# Nanobody mutations at the VapC interface

The target is ribonuclease VapC from Streptosporangiales.

Target sequence: MIIDSSAIIAVINGEPEAIPFAHTIAANVCRISAVNYVEAAIVADNRGEAIRTAFDTLIDEMGLIIEPVTPHQARIARRAYQTYGKGNNSKAKLNMGDCFAYALAKDLDQPLLFKGEDFPHTDITPAQP

Starting nanobody, numbered sequentially along the chain: AVQLQASGGGFVQPGGSLRLSCAASGFIFSIYDMNWFRQAPGKEREFVSEIDYVGDSTYYADSVKGRFTISRDNSKNTVYLQMNSLRAEDTATYYCAKPKGPRRPPNRPFYWGQGTQVTVSS

Co-folded model of the target and the binder:
């Protein structure tokens, strides 16, 4: 299962999805792109030391595997932005970080766990919480 | 780092009551089951009670069923143990504990902090 930063951010923010997301991540072998890890970490770090510490604990205890970006994934992410990108009058409106989550999910042929309406307008297979 | 601070212990006569509190930090409290353990001098730590992450399911050691009640307040990152009808054999150091993962696989190491002493004597 591939994890978008939006799912991690929902957990650290205590959003309604936090519980099903956290428990789904803990129950599966989960991977996150290094880009999406940094994206989520920046959000946590901006909320102060208490949330930063809780974010680090969460990543460690869920066993979330941080994946490097390969050249193949970079090419997939580039094509994803061309097709679904925010600046291309696309209904999906993916930002750059979303494109790397998309690329990892496509490269590994795995479902993506996310929050929001951007990925449903793509050909990505959604993970069920 | 994970921190668990138990408080509210003291001296009490048999039949008395105490309420323990455990303040938690360094993790997302609302997604974890929480536990109480106790350790009498010369004995191993033993399970007392568990509460799930929502607060809907509670579990108790047979020796405390009907006398102790576990609860939690996720808005305060706090777990509680209400101890009623206390007995001399309840004398121990009480520890709150956090499992290492939000959901429990069969192998469950715990984090725990400093305990709080409960002494029941006539």
């Amino acid at each position: 299962m591939i994890i978008d930063s939006s799912a991690i951010i929902a957990v650290i923010n205590g959003e309604p999805e936090a519980i099903p997301f956290a428990h789904t991540i803990a129950a599966n072998v989960c991977r996150i792109s290094a880009v999406n890890y940094v994206e989520a970490a920046i959000v946590a770090d901006n909320r102060g030391e208490a949330i930063r510490t809780a974010f680090d604990t969460l990543i460690d205890e869920m066993g979330l595997i941080i994946e490097p970006v390969t050249p193949h994934q970079a090419r997939i992410a580039r094509r994803a932005y061309q097709t679904y990108g925010k600046g291309n009058n696309s209904k999906a409106k993916l930002n750059m970080g979303d494109c790397f989550a998309y690329a990892l999910a496509k490269d590994l042929d795995q479902p993506l766990l996310f929050k929001g309406e951007d990925f449903p307008h793509t050909d990505i297979t959604p993970a069920q919480p | 780092a994970v921190q668990l601070q138990a408080s509210g212990g003291g001296f009490v006569q048999p039949g008395g009551s105490l309420r323990l509190s455990c303040a938690a930090s360094g993790f997302i409290f609302s997604i974890y089951d929480m536990n109480w353990f106790r350790q009498a001098p010369g004995k191993e730590r033993e399970f007392v009670s568990e509460i799930d992450y929502v607060g809907d399911s509670t579990y108790y050691a047979d020796s405390v069923k009907g006398r102790f009640t576990i609860s939690r307040d996720n808005s305060k990152n706090t777990v509680y143990l209400q101890m009623n009808s206390l007995r001399a054999e309840d004398t121990a150091t009480y520890y709150c504990a956090k499992p290492k993962g939000p959901r429990r696989p069969p192998n469950r190491p715990f984090y725990w902090g400093q305990g709080t002493q409960v002494t029941v004597s006539s």

All structures here come from modelling, and all effects on binding are predicted from them, not measured.

## Contacts across the three loops

Q: Step 1 mutates the binder's glycine 26 to leucine, in CDR1. How does this compare with the starting design, the first incumbent?

A: Predicted binding is essentially unchanged, so the incumbent stays. Leu26 rests against the target's Ala50 and Thr53 but gives up the backbone hydrogen bond from Gly26 to target Thr57. The binder's Phe27 and Pro102 also lose contact with target Thr57 and Met62, respectively. Gains and losses appear to cancel.

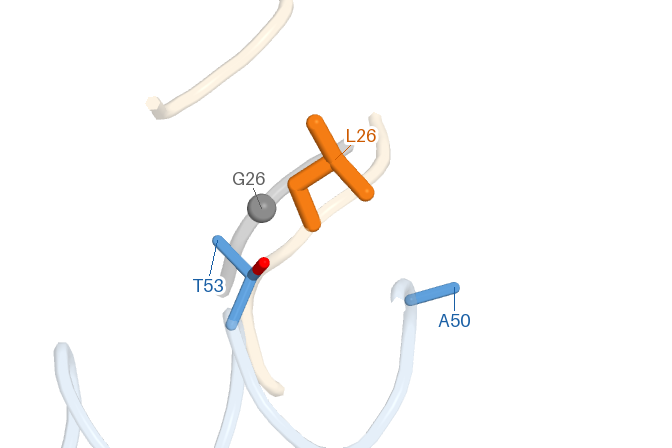
Glycine 26 to leucine, with the old residue in gray, the new one in orange, and target Ala50 and Thr53 in blue. Each close-up shows one of several predicted models, with close polar atoms joined by dashes; only those that persist from model to model count as bonds in the text.

Q: What follows in step 2, when CDR3 carries glycine 101 to leucine?

A: The variant scores about level with the incumbent and is not kept. Gly101 only grazes target Glu61, whereas Leu101 lies against target Met62. Leucine and methionine are compatible nonpolar partners, but an added contact need not bring a predicted gain.

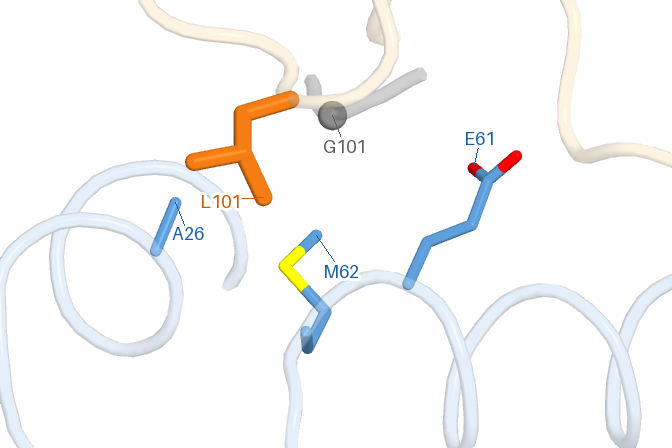
Glycine 101 to leucine, beside target Ala26, Glu61 and Met62.

Q: Step 3 changes tyrosine 53 to asparagine in CDR2. What is the effect?

A: Predicted binding is reduced, and Tyr53 stays. The tyrosine covers target Ile19 and His23, while the asparagine variant cannot be placed reliably. A short polar side chain is probably a poor substitute for a ring against these residues.

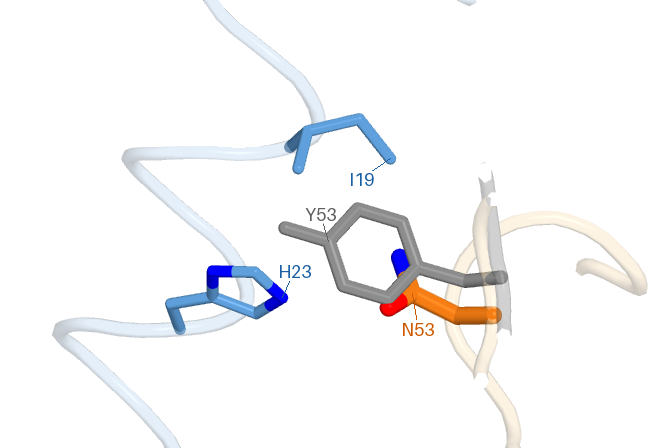
Tyrosine 53 to asparagine, with target Ile19 and His23.

Q: How does tyrosine 32 to tryptophan, in CDR1, fare in step 4?

A: It scores far below the incumbent and is dropped. Tyr32 forms a hydrogen bond with target Glu61, and the model finds no dependable arrangement with Trp32. Although both are aromatic, tryptophan is bulkier and lacks the hydroxyl, so it may be unable to reproduce that bond in the available space.

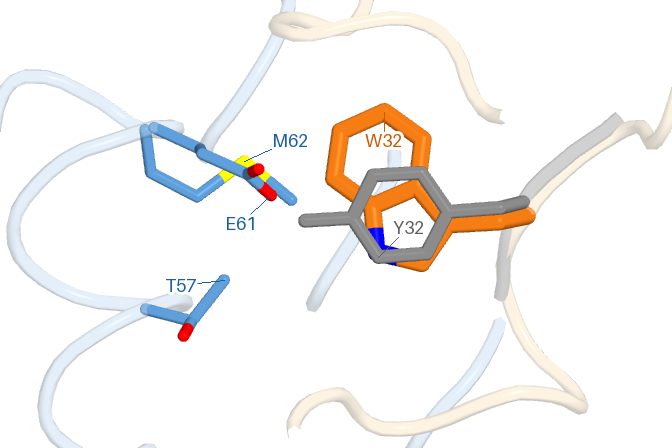
Tyrosine 32 to tryptophan, near target Thr57, Glu61 and Met62.

Q: Step 5 pairs glycine 26 to leucine in CDR1 with proline 102 to tyrosine in CDR3. What results?

A: The pair underperforms in silico and is set aside. Leu26 again exchanges the bond to target Thr57 for contact with Ala50 and Thr53. Tyr102 meets the same target residues as the proline, His23, Ala26 and Met62, while binder Ile31 loses target Ile19. Since Leu26 alone is neutral, the tyrosine seems unhelpful in this background.

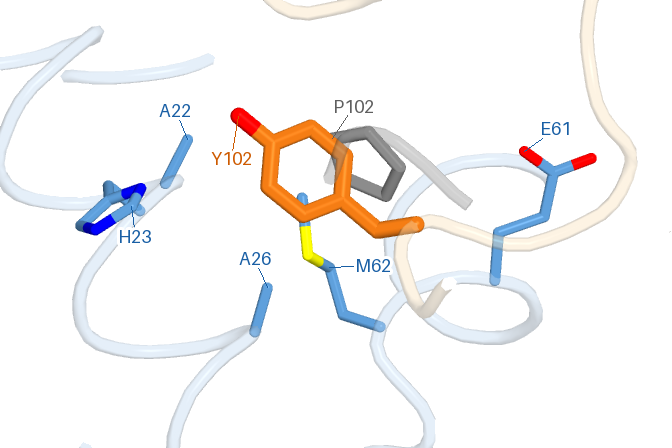
Proline 102 to tyrosine, among target Ala22, His23, Ala26, Glu61 and Met62.

## The CDR1 and CDR2 surface

Q: What does glycine 26 to tyrosine do in step 6?

A: It leaves predicted binding about the same, and the incumbent stands. Tyr26 reaches target Ala50 and Thr53 while preserving the backbone hydrogen bond to Thr57. However, binder Phe27 no longer rests on that threonine, which may offset the added contact.

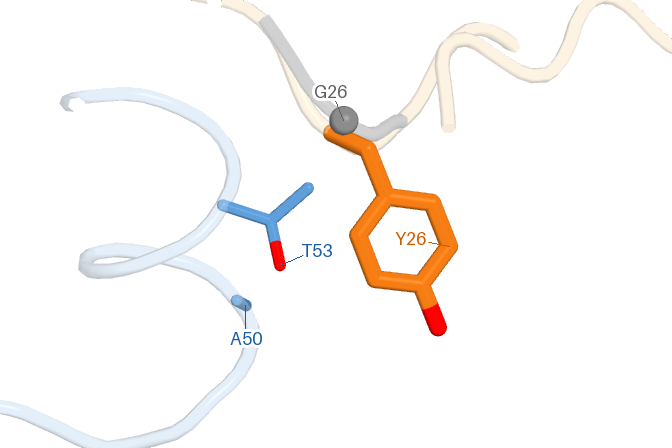
Glycine 26 to tyrosine, next to target Ala50 and Thr53.

Q: Step 7 mutates the neighbouring phenylalanine 27 to asparagine. How does it score?

A: Far below the incumbent, so Phe27 is retained. Its ring lies against target Thr57, and with Asn27 the binding geometry becomes uncertain. That contact alone hardly explains the result, since steps 1 and 6 lose it without a net penalty. The ring may also support the shape of CDR1.

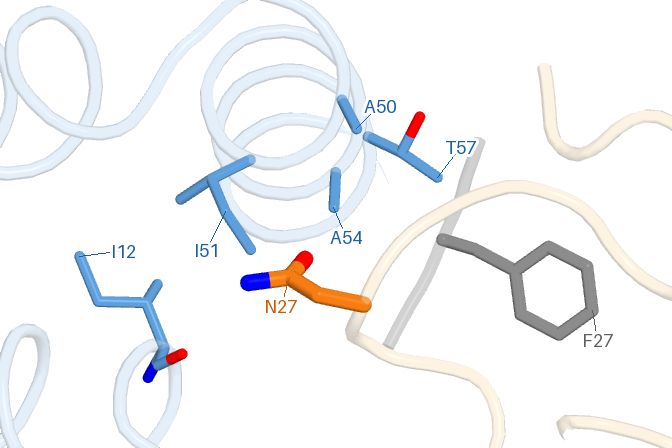
Phenylalanine 27 to asparagine, with the variant laid onto the earlier design's pose near target Ile12, Ala50, Ile51, Ala54 and Thr57.

Q: In step 8, CDR2 carries tyrosine 53 to leucine. What happens?

A: Predicted binding is effectively unchanged, and the mutation is not adopted. Leu53 keeps the tyrosine's contact with target Ile19 but not with His23, and binder Ile31 also loses Ile19. Compared with asparagine, leucine apparently supplies enough nonpolar surface to stand in for the ring.

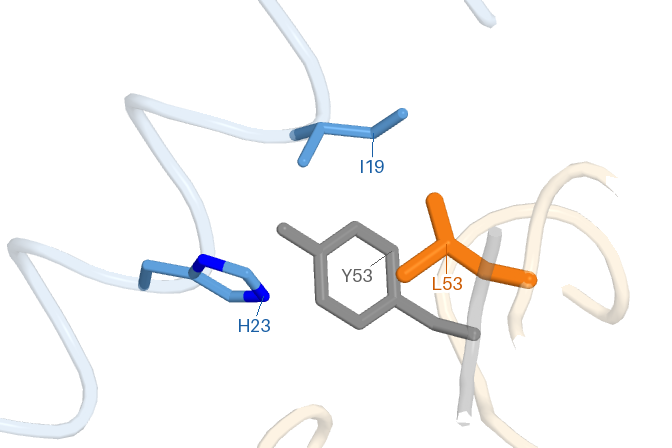
Tyrosine 53 to leucine, beside target Ile19 and His23.

Q: And tyrosine 53 to methionine, in step 9?

A: This scores on a par with the incumbent, which remains. Like leucine, Met53 touches target Ile19 without His23, and binder Ile31 again parts from Ile19. A flexible hydrophobic chain seems to be tolerated as well as a branched one.

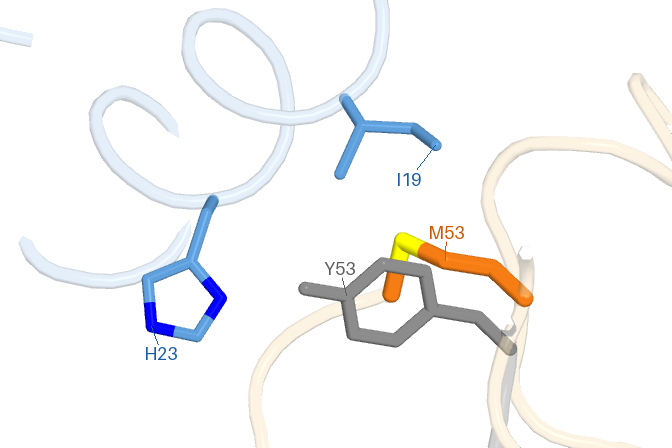
Tyrosine 53 to methionine, beside target Ile19 and His23.

Q: Step 10 combines glycine 26 to leucine with isoleucine 31 to serine, both in CDR1. What is predicted?

A: The combination is predicted to impair binding and is discarded. In the incumbent, Gly26 bonds to target Thr57, while Ile31 sits against target Ile19 and Ala22 and makes a backbone hydrogen bond to His23. Neither new residue can be positioned with confidence. Because Leu26 alone is neutral, Ser31 is the likely cause, perhaps being too small and polar for this patch.

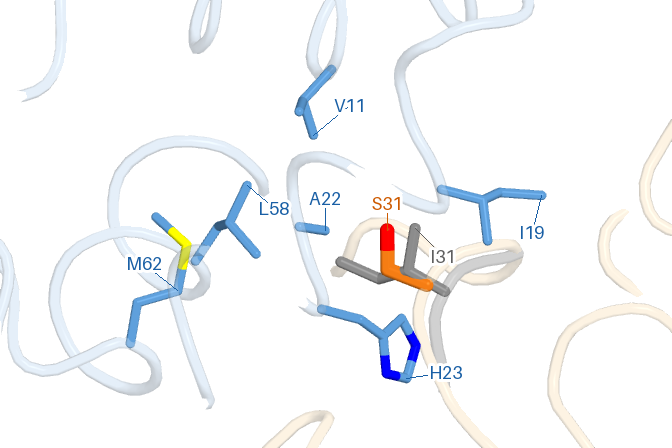
Isoleucine 31 to serine, among target Val11, Ile19, Ala22, His23, Leu58 and Met62.

Q: Step 11 changes tyrosine 53 to phenylalanine. What does removing the hydroxyl do?

A: Predicted binding is about unchanged, so the starting design is still the incumbent. Phe53 covers target Ile19 and His23 just as tyrosine does. Taken together, the substitutions here suggest that hydrophobic bulk matters more than the hydroxyl in this background.

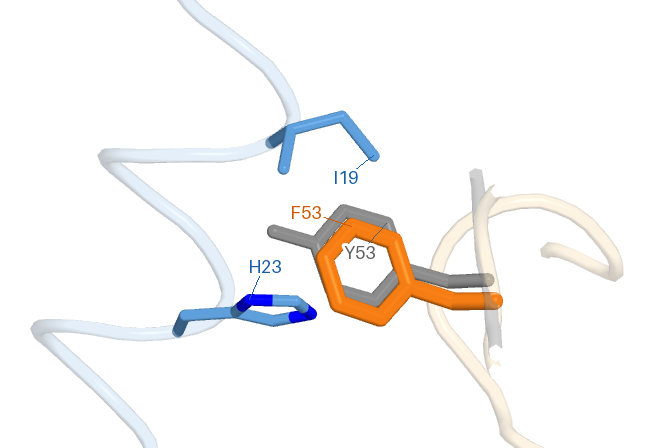
Tyrosine 53 to phenylalanine, with target Ile19 and His23.

## In and around the contact surface

Q: Step 12 joins aspartate 52 to leucine in CDR2 with proline 102 to tyrosine in CDR3. How does the pair perform?

A: It outperforms the incumbent in silico, and both mutations are carried forward. Neither Asp52 nor Leu52 touches the target consistently. Tyr102 retains the proline's contacts with target Ala26 and Met62 but loses His23, so the contacts do not explain the gain. Position 52 might act through loop shape, although this step alone cannot divide the credit.

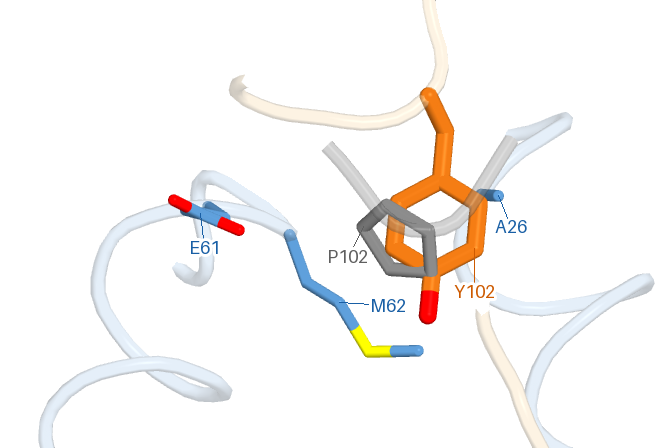
Proline 102 to tyrosine, with the old binder laid onto the new pose near target Ala26, Glu61 and Met62.

Q: Step 13 applies glycine 26 to leucine to this new incumbent. What is the outcome?

A: Predicted binding is improved, and Leu26 is kept. It rests on target Ala50 in place of the backbone bond to Thr57, and binder Phe27 again loses Thr57. Binder Tyr53 now gains a hydrogen bond to the backbone of target His23, which may help explain why a previously neutral mutation is favourable here.

This design differs from the step 5 variant only at position 52, yet it scores above the start while that variant scores below. Leu52 therefore appears to help when Leu26 and Tyr102 are present.

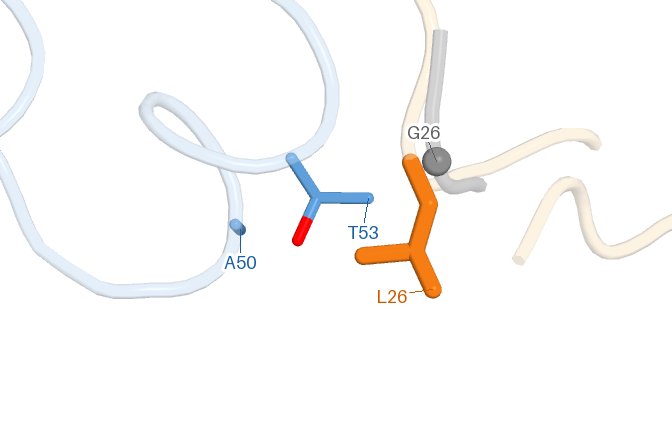
Glycine 26 to leucine, near target Ala50 and Thr53.

Q: Step 14 returns leucine 26 to glycine and changes lysine 100 to threonine in CDR3. How does that compare?

A: Predicted binding is greatly reduced, and neither mutation is kept. Gly26 recovers the bond to target Thr57 and surrenders the contact with Ala50. Both Lys100 and Thr100 only brush target Glu61. Undoing step 13 probably accounts for part of the drop, and removing a positive charge near the glutamate may add to it.

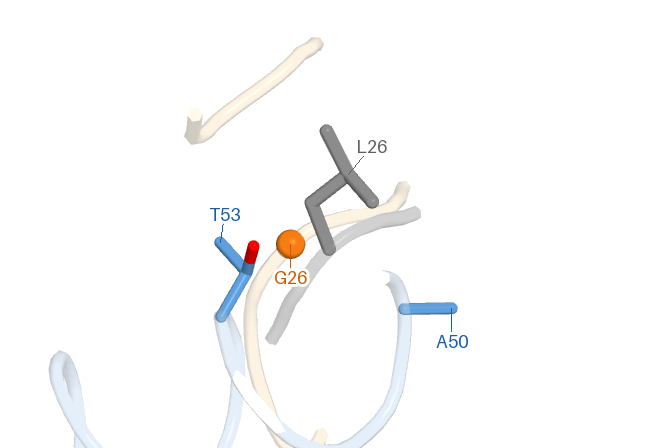
Leucine 26 to glycine, near target Ala50 and Thr53.

Q: What comes of glycine 55 to aspartate, in CDR2, in step 15?

A: The mutation is predicted to improve binding and joins the incumbent. Neither residue has a lasting contact with the target, so direct interactions offer no explanation. Aspartate could restrict the loop's flexibility or alter longer-range electrostatics, but both ideas are conjecture.

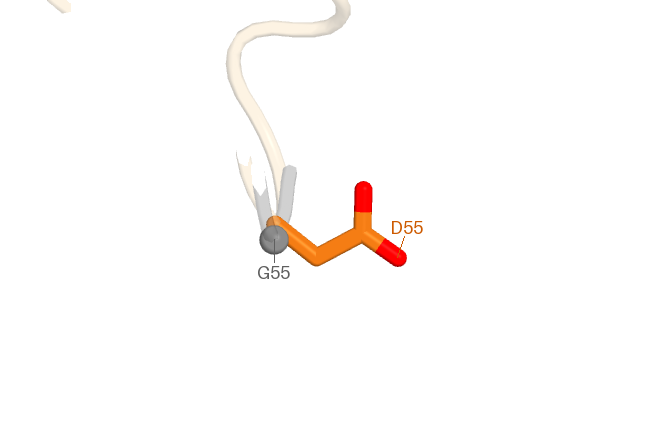
Glycine 55 to aspartate, with no target residue close enough to be drawn.

Q: Step 16 mutates isoleucine 28 to threonine in CDR1 and valine 54 to histidine in CDR2. Where does the variant rank?

A: It scores below the incumbent and is rejected. Ile28 sits against target Ala54, whereas Thr28 only skims Val11, Ile12 and Ala54. His54 keeps the valine's contact with target His23. Binder Ile31 gains target Val11 and binder Tyr53 gains target Ala22, without making up the difference. Looser nonpolar contact at position 28 is a plausible cause, but neither mutation is tested alone.

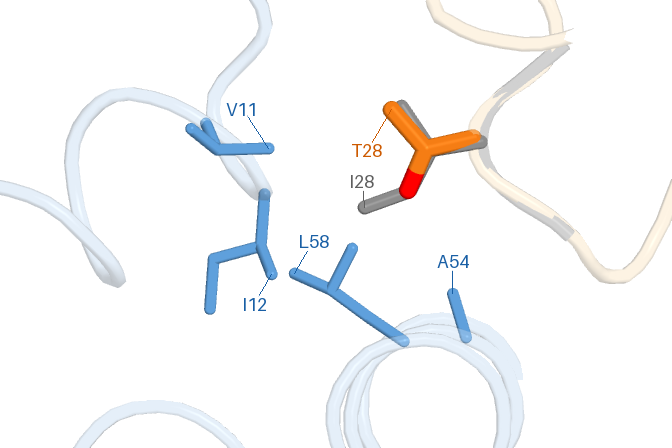
Isoleucine 28 to threonine, among target Val11, Ile12, Ala54 and Leu58.

Q: Step 17 changes glycine 101 to glutamate in CDR3. What is the effect?

A: The variant underperforms by a wide margin in silico, so Gly101 stays. Both residues make only glancing contact with target Glu61. Binder Tyr102 gains contact with target Ala22 and a backbone-to-backbone hydrogen bond with Glu61, and binder Arg103 bonds to the backbone of target Ala26. Meanwhile, binder Tyr53 stops resting on target His23. Since leucine is tolerated at 101 in the starting background, repulsion between the two glutamates is a likelier explanation than size alone.

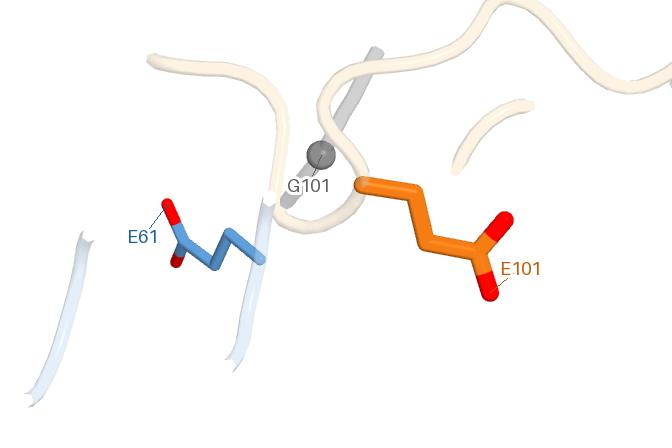
Glycine 101 to glutamate, beside target Glu61.

## The whole interface

The best design is the incumbent from step 15, which scores far above the start and has a confidently modelled interface. It carries glycine 26 to leucine, aspartate 52 to leucine, glycine 55 to aspartate and proline 102 to tyrosine.

Final sequence: AVQLQASGGGFVQPGGSLRLSCAASLFIFSIYDMNWFRQAPGKEREFVSEILYVDDSTYYADSVKGRFTISRDNSKNTVYLQMNSLRAEDTATYYCAKPKGYRRPPNRPFYWGQGTQVTVSS

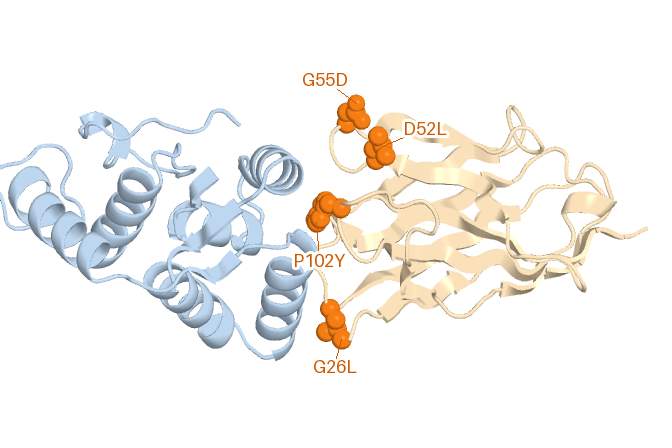
The final complex, with the target in pale blue, the binder in pale orange, and side chains that differ from the start as orange spheres.

The predictions favor a binder that covers this target's helices with nonpolar side chains. In CDR1, Leu26 meets target Ala50, Ile28 meets target Ala54, and Ile31 meets target Ile19 and Ala22. In CDR2, position 53 suits a sizeable hydrophobic or aromatic residue against target Ile19, with Tyr53 and Val54 both touching target His23. In CDR3, Tyr102 lies across target Ala26, Glu61 and Met62, and is favoured in combination with Leu52. Both Leu52 and Asp55 appear to help without steady contact.

The main polar partner is target Glu61, which takes a hydrogen bond from binder Tyr32 and a salt bridge from binder Lys98, with Lys100 nearby. The predictions favor preserving this group and avoiding tryptophan at 32 or glutamate at 101. They also argue against small polar replacements for Phe27, Ile31 and Tyr53, and less certainly for Ile28.